A minibinder against the DNA repair protein RadC

The surface covered by this binder, on RadC from Alphaproteobacteria, was an exposed strand flanked by helices bearing hydrophobic side chains. The 68-residue binder paired its sixth strand with that strand through backbone hydrogen bonds. All structures were computer models, and all outcomes were predictions from them rather than measurements.

Target sequence, possibly a single domain: MKTSGNGISAPLAAVPDEAPPHHLGHRDRLRQRFLDAGDAALPDYELLELLLFRSIPRRDVKPLAKQLIQHFGSFAEVIGAPLSRLQEVDGVGESAALDLKIVEAALKRAMKGQVAKKPVLSSWSAVIDYCRLAMAFAEREQFRILFLDKKNALIADEVQQTGTVDHTPVYPREVMRRALELSATALILVHNHPTRSNRSRWITHKHAESLGNSRIFGLA

Starting binder: MEKIKFKKIIDFPGGAKLAEDENGYIYMIFEVNGKEIPLSFPIEKVESVSFDPDDDGEYIFFLIRFKQ

Structure prediction before any mutation:
């Protein structure tokens, strides 16, 4: 049997490349740093190296990771780049690009789960930020009810669109029943006006309190 | 809801209203696509109502806290 035909006895097969201490050692050290100190210890390009290890097993990926961040501008923009745009970068094949898109998909699902579960809306700016995100693509006026617990964590966000909700009226008793089912202690009633921008400052709850702290209608 | 007689009405920018009827109910009323949408609660169950628009006026909020 001639083993030299597949390069075992040839100079190429004699290369101890599968165990060069520097290259394999770097990957192991990087993995170990992540395990020991977490993501905070890694700059963005090193986190990207870890992602690329699976799809590019035999090369130093540090130059490529840095090139990707420079080309797209940030780690987030690399993860968000279209599949075809990623593959325009020399050294990024279909497998590497696919792995990056899988990471993007995982992030989108994780973010959706956090929004659906328990964002904490403990300030008006947090409420405004949430509403901007949740209604970013709303083309019509929307009416929404946000259900909060005692810690101001968002339990539910229920859209009451009027454009298609002519067949879905809002009933106060159903809102109260829903609040009890969710153990909500507060509601935020939200109306957005996407085509009207009022540059004037609105009356705030502080204005209602400044009216002698009467809560306007005698609420305790 | 049909004709409700309110003993107090406060108009807010953006067409929102806060009202109280004669039966001890508080109403938060929005105008959405030309239609008024009222939500009402017994005043006795409500701890507080706050109104707070955003700085750009794109959103109108009522915050209702219920008594424990």
């Amino acid at each position: 049997m001639k083993t030299s035909g597949n390069g075992i006895s040839a100079p190429l097969a004699a290369v101890p490349d599968e165990a060069p201490p520097h290259h394999l050692g770097h990957r192991d050290r990087l993995r170990q740093r992540f395990l020991d100190a977490g993501d905070a210890a890694l700059p963005d390009y090193e986190l990207l190296e870890l992602l690329l290890f699976r799809s590019i097993p035999r090369r130093d990926v540090k130059p490529l990771a840095k090139q990707l961040i420079q080309h797209f501008g940030s780690f987030a923009e690399v993860i968000g780049a279209p599949l075809s745009r990623l593959q325009e970068v020399d050294g990024v094949g279909e497998s590497a690009a696919l792995d990056l898109k899988i990471v993007e998909a995982a992030l989108k699902r994780a973010m959706k789960g956090q929004v659906a579960k328990k964002p904490v809306l403990s300030s008006w700016s947090a409420v405004i930020d949430y509403c901007r995100l949740a209604m970013a693509f709303a083309e019509r006026e929307q009416f929404r009810i946000l259900f909060l617990d005692k810690k101001n964590a968002l339990i539910a966000d229920e859209v009451q669109q009027t454009g298609t909700v002519d067949h879905t009226p809002v009933y106060p008793r159903e809102v109260m029943r829903r609040a009890l089912e969710l153990s909500a202690t507060a509601l935020i009633l939200v109306h957005n006006h996407p085509t009207r921008s009022n540059r004037s400052r609105w009356i705030t709850h502080k204005h209602a309190e400044s009216l002698g702290n009467s809560r306007i209608f005698g609420l305790a | 809801m049909e004709k409700i007689k309110f003993k107090k009405i406060i108009d807010f920018p953006g067409g929102a209203k806060l009202a109280e009827d004669e039966n001890g109910y508080i109403y938060m009323i929005f105008e959405v696509n030309g239609k008024e949408i009222p939500l009402s609660f017994p005043i006795e169950k409500v701890e507080s109502v706050s109104f707070d628009p955003d700085d750009d006026g794109e959103y109108i909020f009522f915050l209702i806290r219920f008594k424990q």

Each step altered the current lead, meaning the best design so far, and substitutions were carried forward only when the design improved.

Step 1 combined p.Ser50Glu in strand 5 with p.Ile60Met in strand 6. Ser50 had grazed target Trp124 and His205, while Ile60 had paired with the backbone of target His191 and rested against Trp202. The variant scored level with the starting design. Met60 kept the pairing without the tryptophan contact, and Glu50 made only glancing contacts.

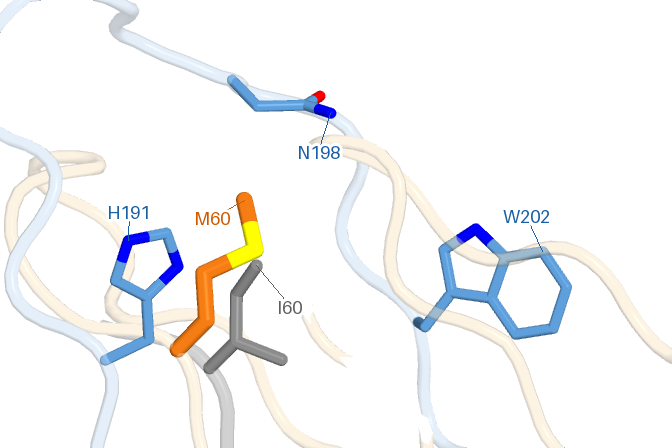
The p.Ile60Met site, with the old side chain gray, the new one orange, and target His191, Asn198 and Trp202 blue. These views use one predicted model apiece and draw its polar contacts as dashes; some don't hold up in repeat predictions, and the text doesn't count them.

Step 2 joined p.Asn33Leu in a loop with p.Arg65Phe in strand 6. Asn33 had formed a backbone hydrogen bond to target Glu141; Arg65 had hydrogen-bonded to target Asn152 and touched Ala186. This was a poorer predicted binder. Leu33 added packing against target Glu141 and Gly163, but the binder shifted, and Phe65 could not supply the bond to Asn152, a possible cause.

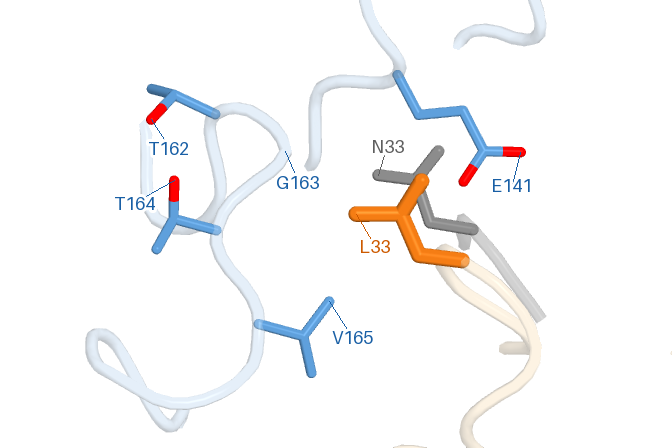
The p.Asn33Leu site with target Glu141, Thr162 and Gly163.

Step 3 made p.Phe62Tyr in strand 6, where Phe62 had met target Leu189 through both backbone pairing and packing. The variant underperformed in silico. Tyr62 kept both interactions, but the binder moved, and its Met28, Phe30 and Phe41 each lost a contact with the target strand. The added hydroxyl probably fitted badly in these hydrophobic surroundings.

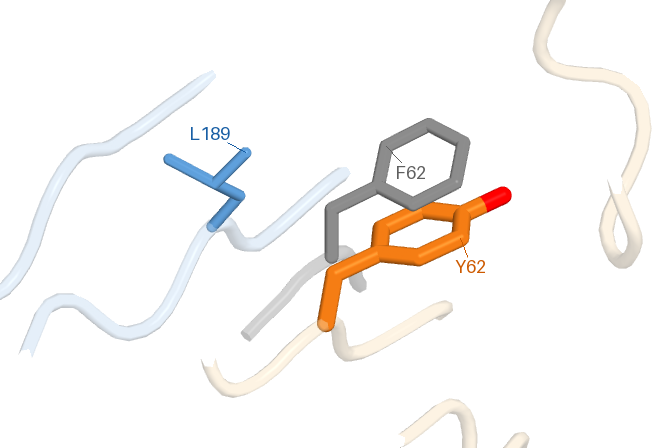
The p.Phe62Tyr site with target Leu189.

Step 4 introduced p.Val49Phe in strand 5, at a valine that had only brushed target Leu219. It scored far below the current lead. Phe49 reached target Leu211, but the binder shifted, breaking its Asp56 salt bridge to target Arg132 and its Ile37 contact with target Val170. Making room for the ring may have displaced more useful interactions.

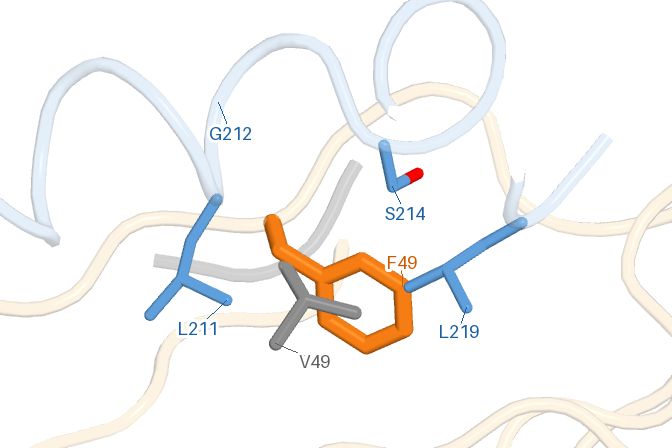
The p.Val49Phe site with target Leu211, Ser214 and Leu219.

Step 5 tested p.Phe61Ile in strand 6. Phe61 had lain against Trp124, Val127, Ile128 and Cys131 of a target helix, and Ile188 and Val190 of the target strand. The variant was superior by the score and became the current lead. Ile61 retained only Trp124, Val127 and Val190, and some packing elsewhere disappeared, so added contact was not the explanation. A smaller, beta-branched side chain may have suited both the strand and the available space.

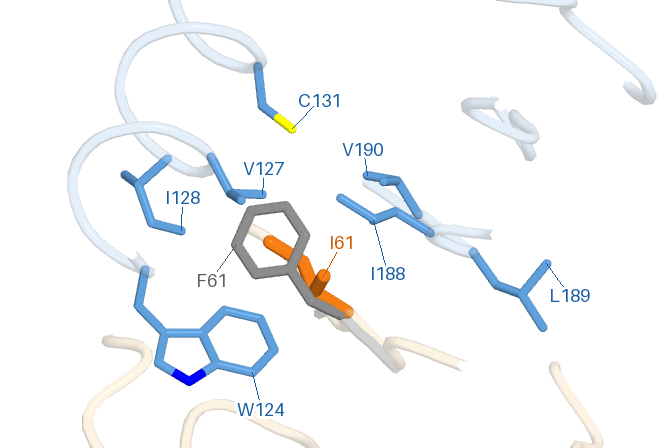
The p.Phe61Ile site with target Trp124, Val127, Ile128, Cys131 and Val190.

Step 6 made p.Glu47Asp in strand 5, where the glutamate had no steady target partner. Predicted binding was essentially unchanged. Asp47 skimmed target Ser214, and new packing elsewhere, including binder Lys8 and Ile10 against target Phe217, brought no clear benefit. The length of this peripheral acid seemed unimportant.

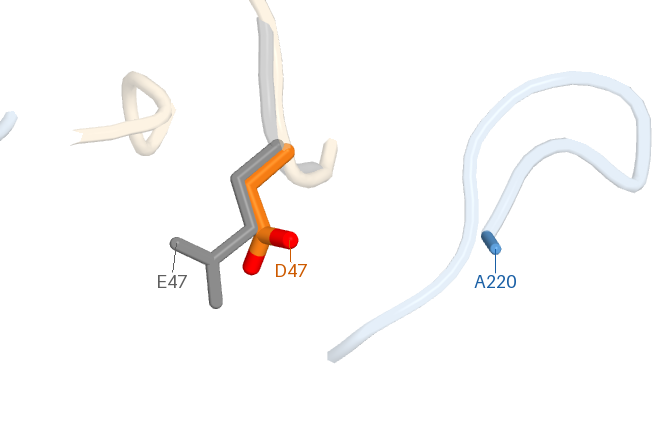
The p.Glu47Asp site with target Ala220.

Step 7 paired p.Glu58Asp, in the loop before strand 6, with p.Arg65Lys. Glu58 had bonded backbone to backbone with target His193, and Arg65 had engaged target Asn152 and Ala186. The pair was inferior by the score. Asp58 kept its bond, whereas Lys65 merely grazed target Thr185 and Ala186. Both charges were preserved, so arginine's reach and hydrogen bonding may have mattered, although neither substitution was tested alone.

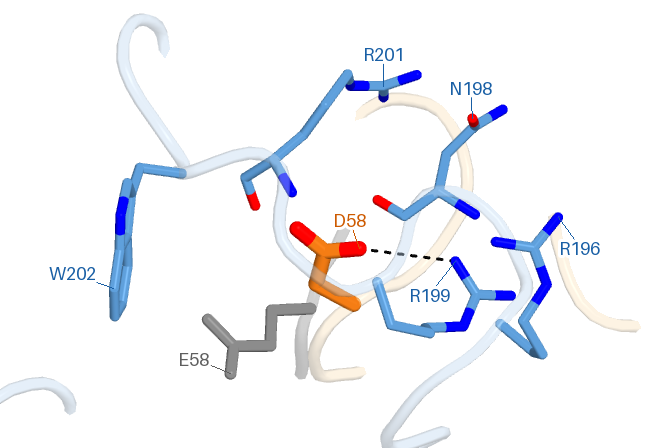
The p.Glu58Asp site with target Arg196, Arg199, Arg201 and Trp202.

Step 8 applied p.Ser50Gly to a serine that, in the current lead, hydrogen-bonded to target Asn213. The two designs scored about alike. Gly50 lost that bond and lightly touched target Trp124 and Ile216. New contacts, such as binder Phe51 against target Ile216, may have compensated.

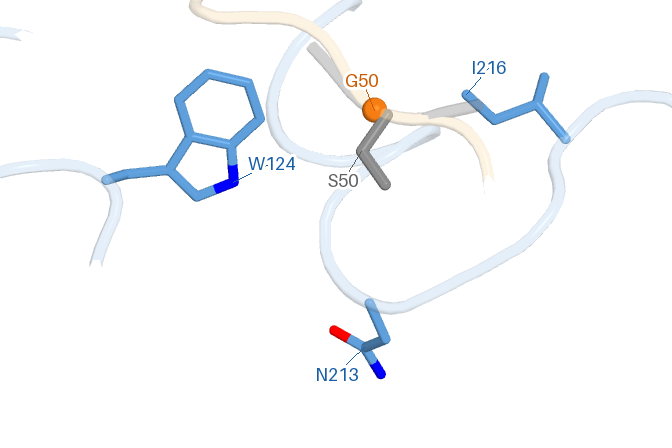
The p.Ser50Gly site with target Trp124, Asn213 and Ile216.

Step 9 combined p.Pro13Leu in strand 1 with p.Ile26Gly in strand 3. Pro13 had leaned on target His205, and Ile26 had brushed target Ile216 and Phe217. The result was a much poorer predicted binder. Leu13 grazed target Arg201, Gly26 scarcely reached Phe217, and binder Phe30 lost target His191. Glycine generally destabilizes strands, so the binder's own fold may have suffered, though removing the proline could also have contributed.

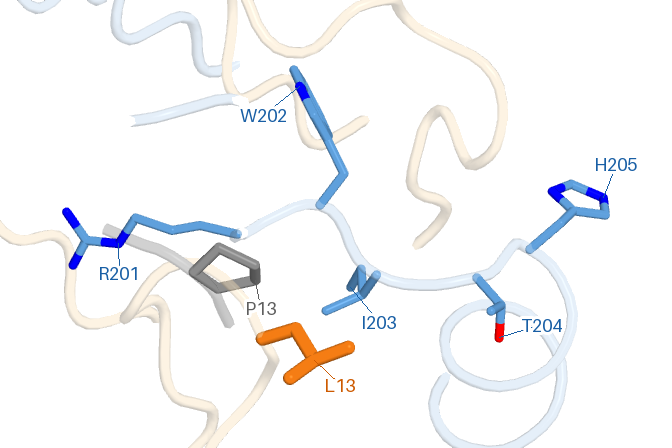
The p.Pro13Leu site with target Arg201, Trp202 and His205.

Step 10 made p.Ile64Val in strand 6. Ile64 had paired with the backbone of target Leu187 and touched Leu189. The variant performed comparably in silico and was not kept. Val64 lost the side-chain contact but preserved the pairing, while binder strand 5 gained hydrogen bonds to target Arg215 and Phe217. Either beta-branched residue seemed adequate.

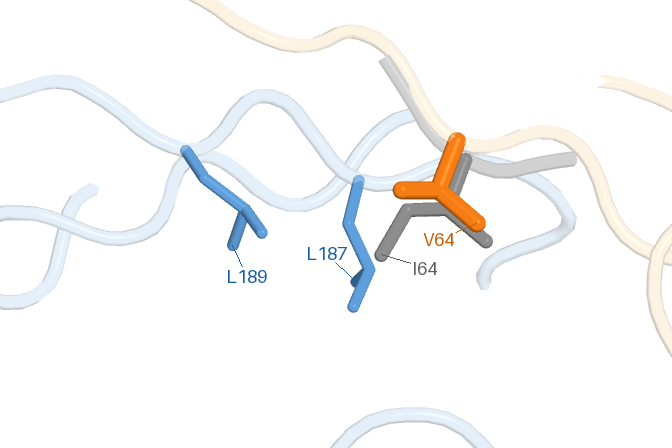
The p.Ile64Val site with target Leu187 and Leu189.

Step 11 introduced p.Phe30Tyr in strand 3, where the ring had nestled against target Phe143, Leu189 and His191. It scored below the current lead. Tyr30 kept those partners and added a hydrogen bond to the Leu189 backbone, but binder Asn33 lost contacts with target Glu141 and Gly163, as did binder Ile37 with target Val170. The new bond perhaps failed to repay those losses and the cost of stripping water from a hydroxyl.

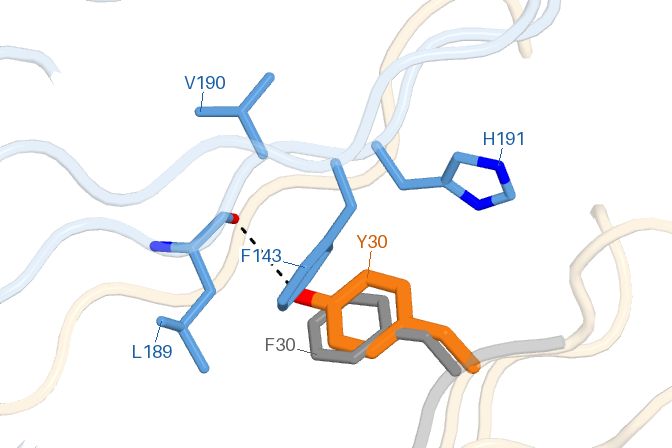
The p.Phe30Tyr site with target Phe143, Leu189, Val190 and His191.

Step 12 joined p.Phe12Met in strand 1 with p.Phe66Tyr in strand 6. Phe12 had touched target His205; Phe66 had lain against target Met176 and Leu187 and paired with the Thr185 backbone. The design underperformed greatly in silico. Met12 found no steady partner, whereas Tyr66 kept its contacts and added packing against Thr185. The lost ring, the added hydroxyl or both could have been responsible.

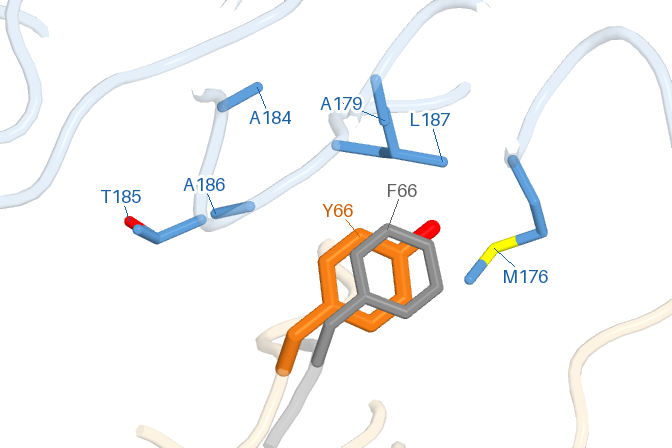
The p.Phe66Tyr site with target Met176, Ala179, Thr185 and Leu187.

Step 13 combined p.Glu31Ser in strand 3 with p.Phe62Leu. Glu31 had skimmed target Glu141 and His191, and Phe62 had paired with the backbone of target Leu189. By the score, the variant was inferior. Both replacements kept these contacts, but the binder shifted and its Asn33 left target Gly163. The contacts at the substituted positions did not explain the decline.

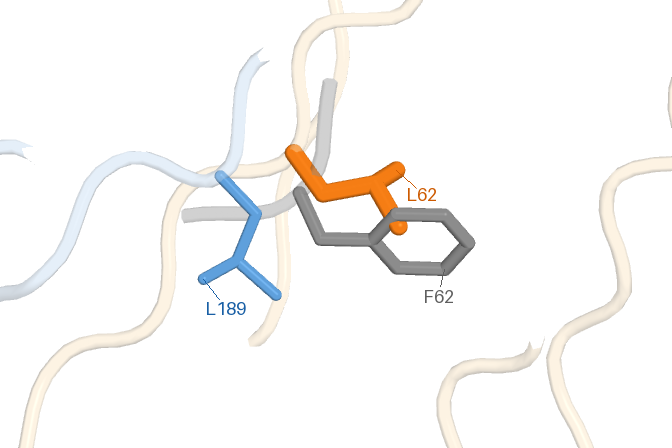
The p.Phe62Leu site with target Leu189.

Step 14 brought together p.Leu39Thr in strand 4 and p.Ile60Ser. Leu39 had touched target Val170, Pro172 and Leu189, while Ile60 had offered only backbone pairing with target His191. This design outperformed the current lead in silico and replaced it. Thr39 settled against target Val175 and Leu189, and Ser60 kept the pairing while adding a hydrogen bond to target His193. Binder strand 3 also gained contacts with target Glu141, Val190 and His191. Smaller side chains may have allowed a closer fit, but neither substitution could be credited separately.

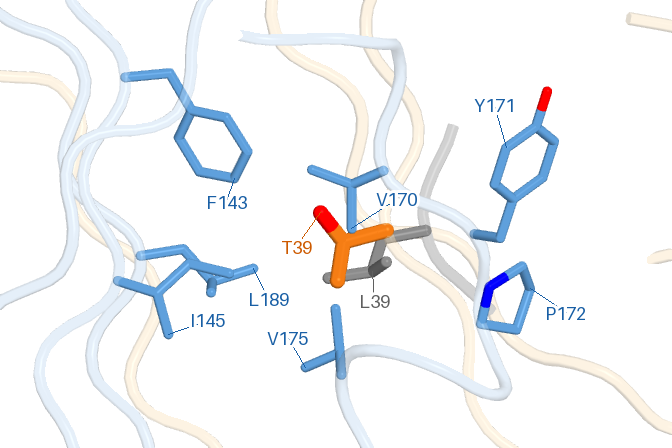
The p.Leu39Thr site with target Val170, Pro172, Val175 and Leu189.

Step 15 paired p.Glu31Asn with p.Ser40Pro in strand 4. Glu31 now had a backbone hydrogen bond to target His191, and Ser40 rested on target Pro172. The variant scored far below the current lead. Both interactions faded to light touches, and the shifted binder lost other packing from strands 3 and 4. Proline lacks a backbone amide hydrogen and may have distorted its strand, though Asn31 could have shared the blame.

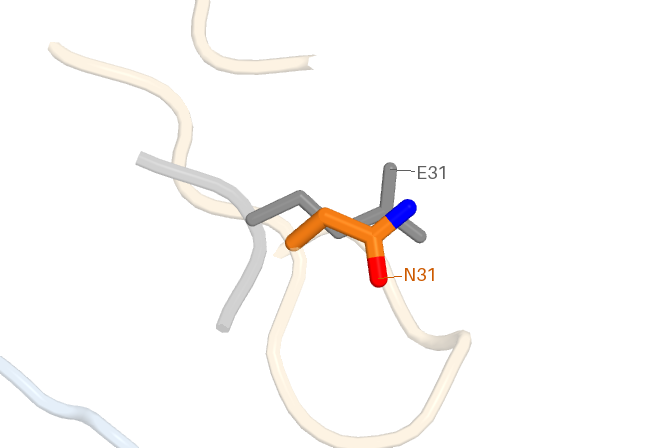
The p.Glu31Asn site, with no target residue near enough to be drawn.

Step 16 combined p.Phe62Leu with its neighbor p.Leu63Glu. Phe62 had paired with and packed against target Leu189, and Leu63 had touched target Trp124. This was a far poorer predicted binder. It could not be placed reliably on the target, leaving its contacts unknown. Leu62 had accompanied a smaller decline in step 13, which cast suspicion on putting a charge beside the tryptophan, although the backgrounds differed.

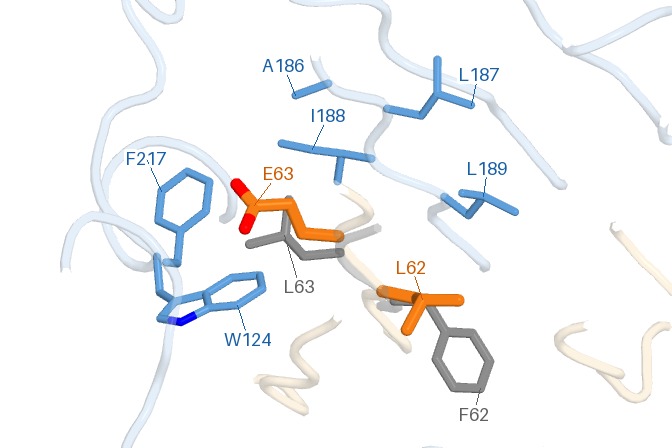
The p.Phe62Leu and p.Leu63Glu sites with target Trp124, Ile188, Leu189 and Phe217.

Step 17 joined p.Tyr59Asn in strand 6 with p.Gln68Lys at the binder's C terminus. Tyr59 had spanned target Ile128, Cys131, Arg132, Met135, Val190 and Asn192, hydrogen-bonding to the Arg132 backbone; Gln68 had hydrogen-bonded to target Lys150. The variant was far inferior by the score. Asn59 retained only Met135 and Asn192, Lys68 had no steady partner, and the binder shifted, losing its Glu58 salt bridge to target Arg132. Loss of the broad aromatic contact was a plausible cause, possibly compounded by repulsion between the lysines.

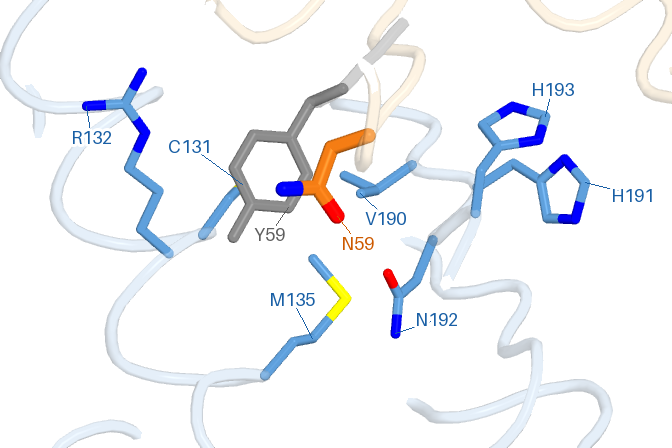
The p.Tyr59Asn site with target Cys131, Arg132, Met135 and Asn192.

The best design overall came from step 14 and carried p.Leu39Thr, p.Ile60Ser and p.Phe61Ile. It was a far better predicted binder than the starting design, with a confidently modeled interface.

Final binder: MEKIKFKKIIDFPGGAKLAEDENGYIYMIFEVNGKEIPTSFPIEKVESVSFDPDDDGEYSIFLIRFKQ

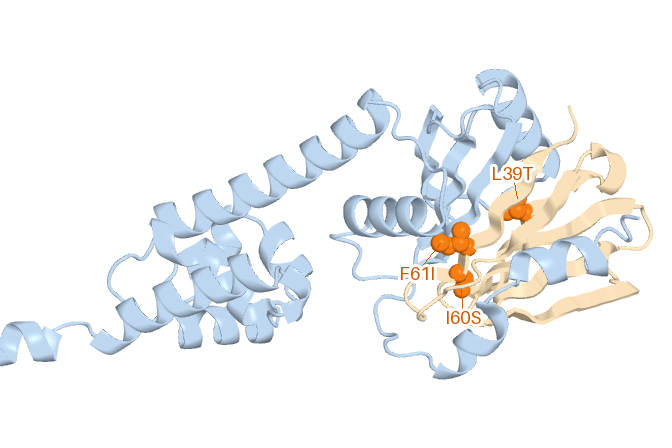
The final complex, with the target pale blue, the binder pale orange, and side chains that differ from the start as orange spheres.

The predictions favored a binder whose positions 58, 60, 62, 64 and 66 paired with the target backbone from His193 to Thr185. On one face of this binder strand, they favored tyrosine at 59, isoleucine over phenylalanine at 61, and hydrophobic leucine at 63, all meeting the target helix that bore Trp124. On the other face, they favored phenylalanine at binder positions 30 and 62, and less certainly 66, against the hydrophobic surface around target Leu187 and Leu189. Binder position 64 accepted isoleucine or valine. Small hydroxyl-bearing residues at binder positions 39 and 60 were favored as a pair, and arginine at 65 appeared worth keeping for its bond to target Asn152.

The predictions argued against adding hydroxyls to the binder's rings at 30 and 62, or placing a bulky ring at 49. On the weaker evidence of paired substitutions, they also disfavored glycine at 26, proline at 40, an acid at 63 and removal of the aromatic ring at 12 or 59.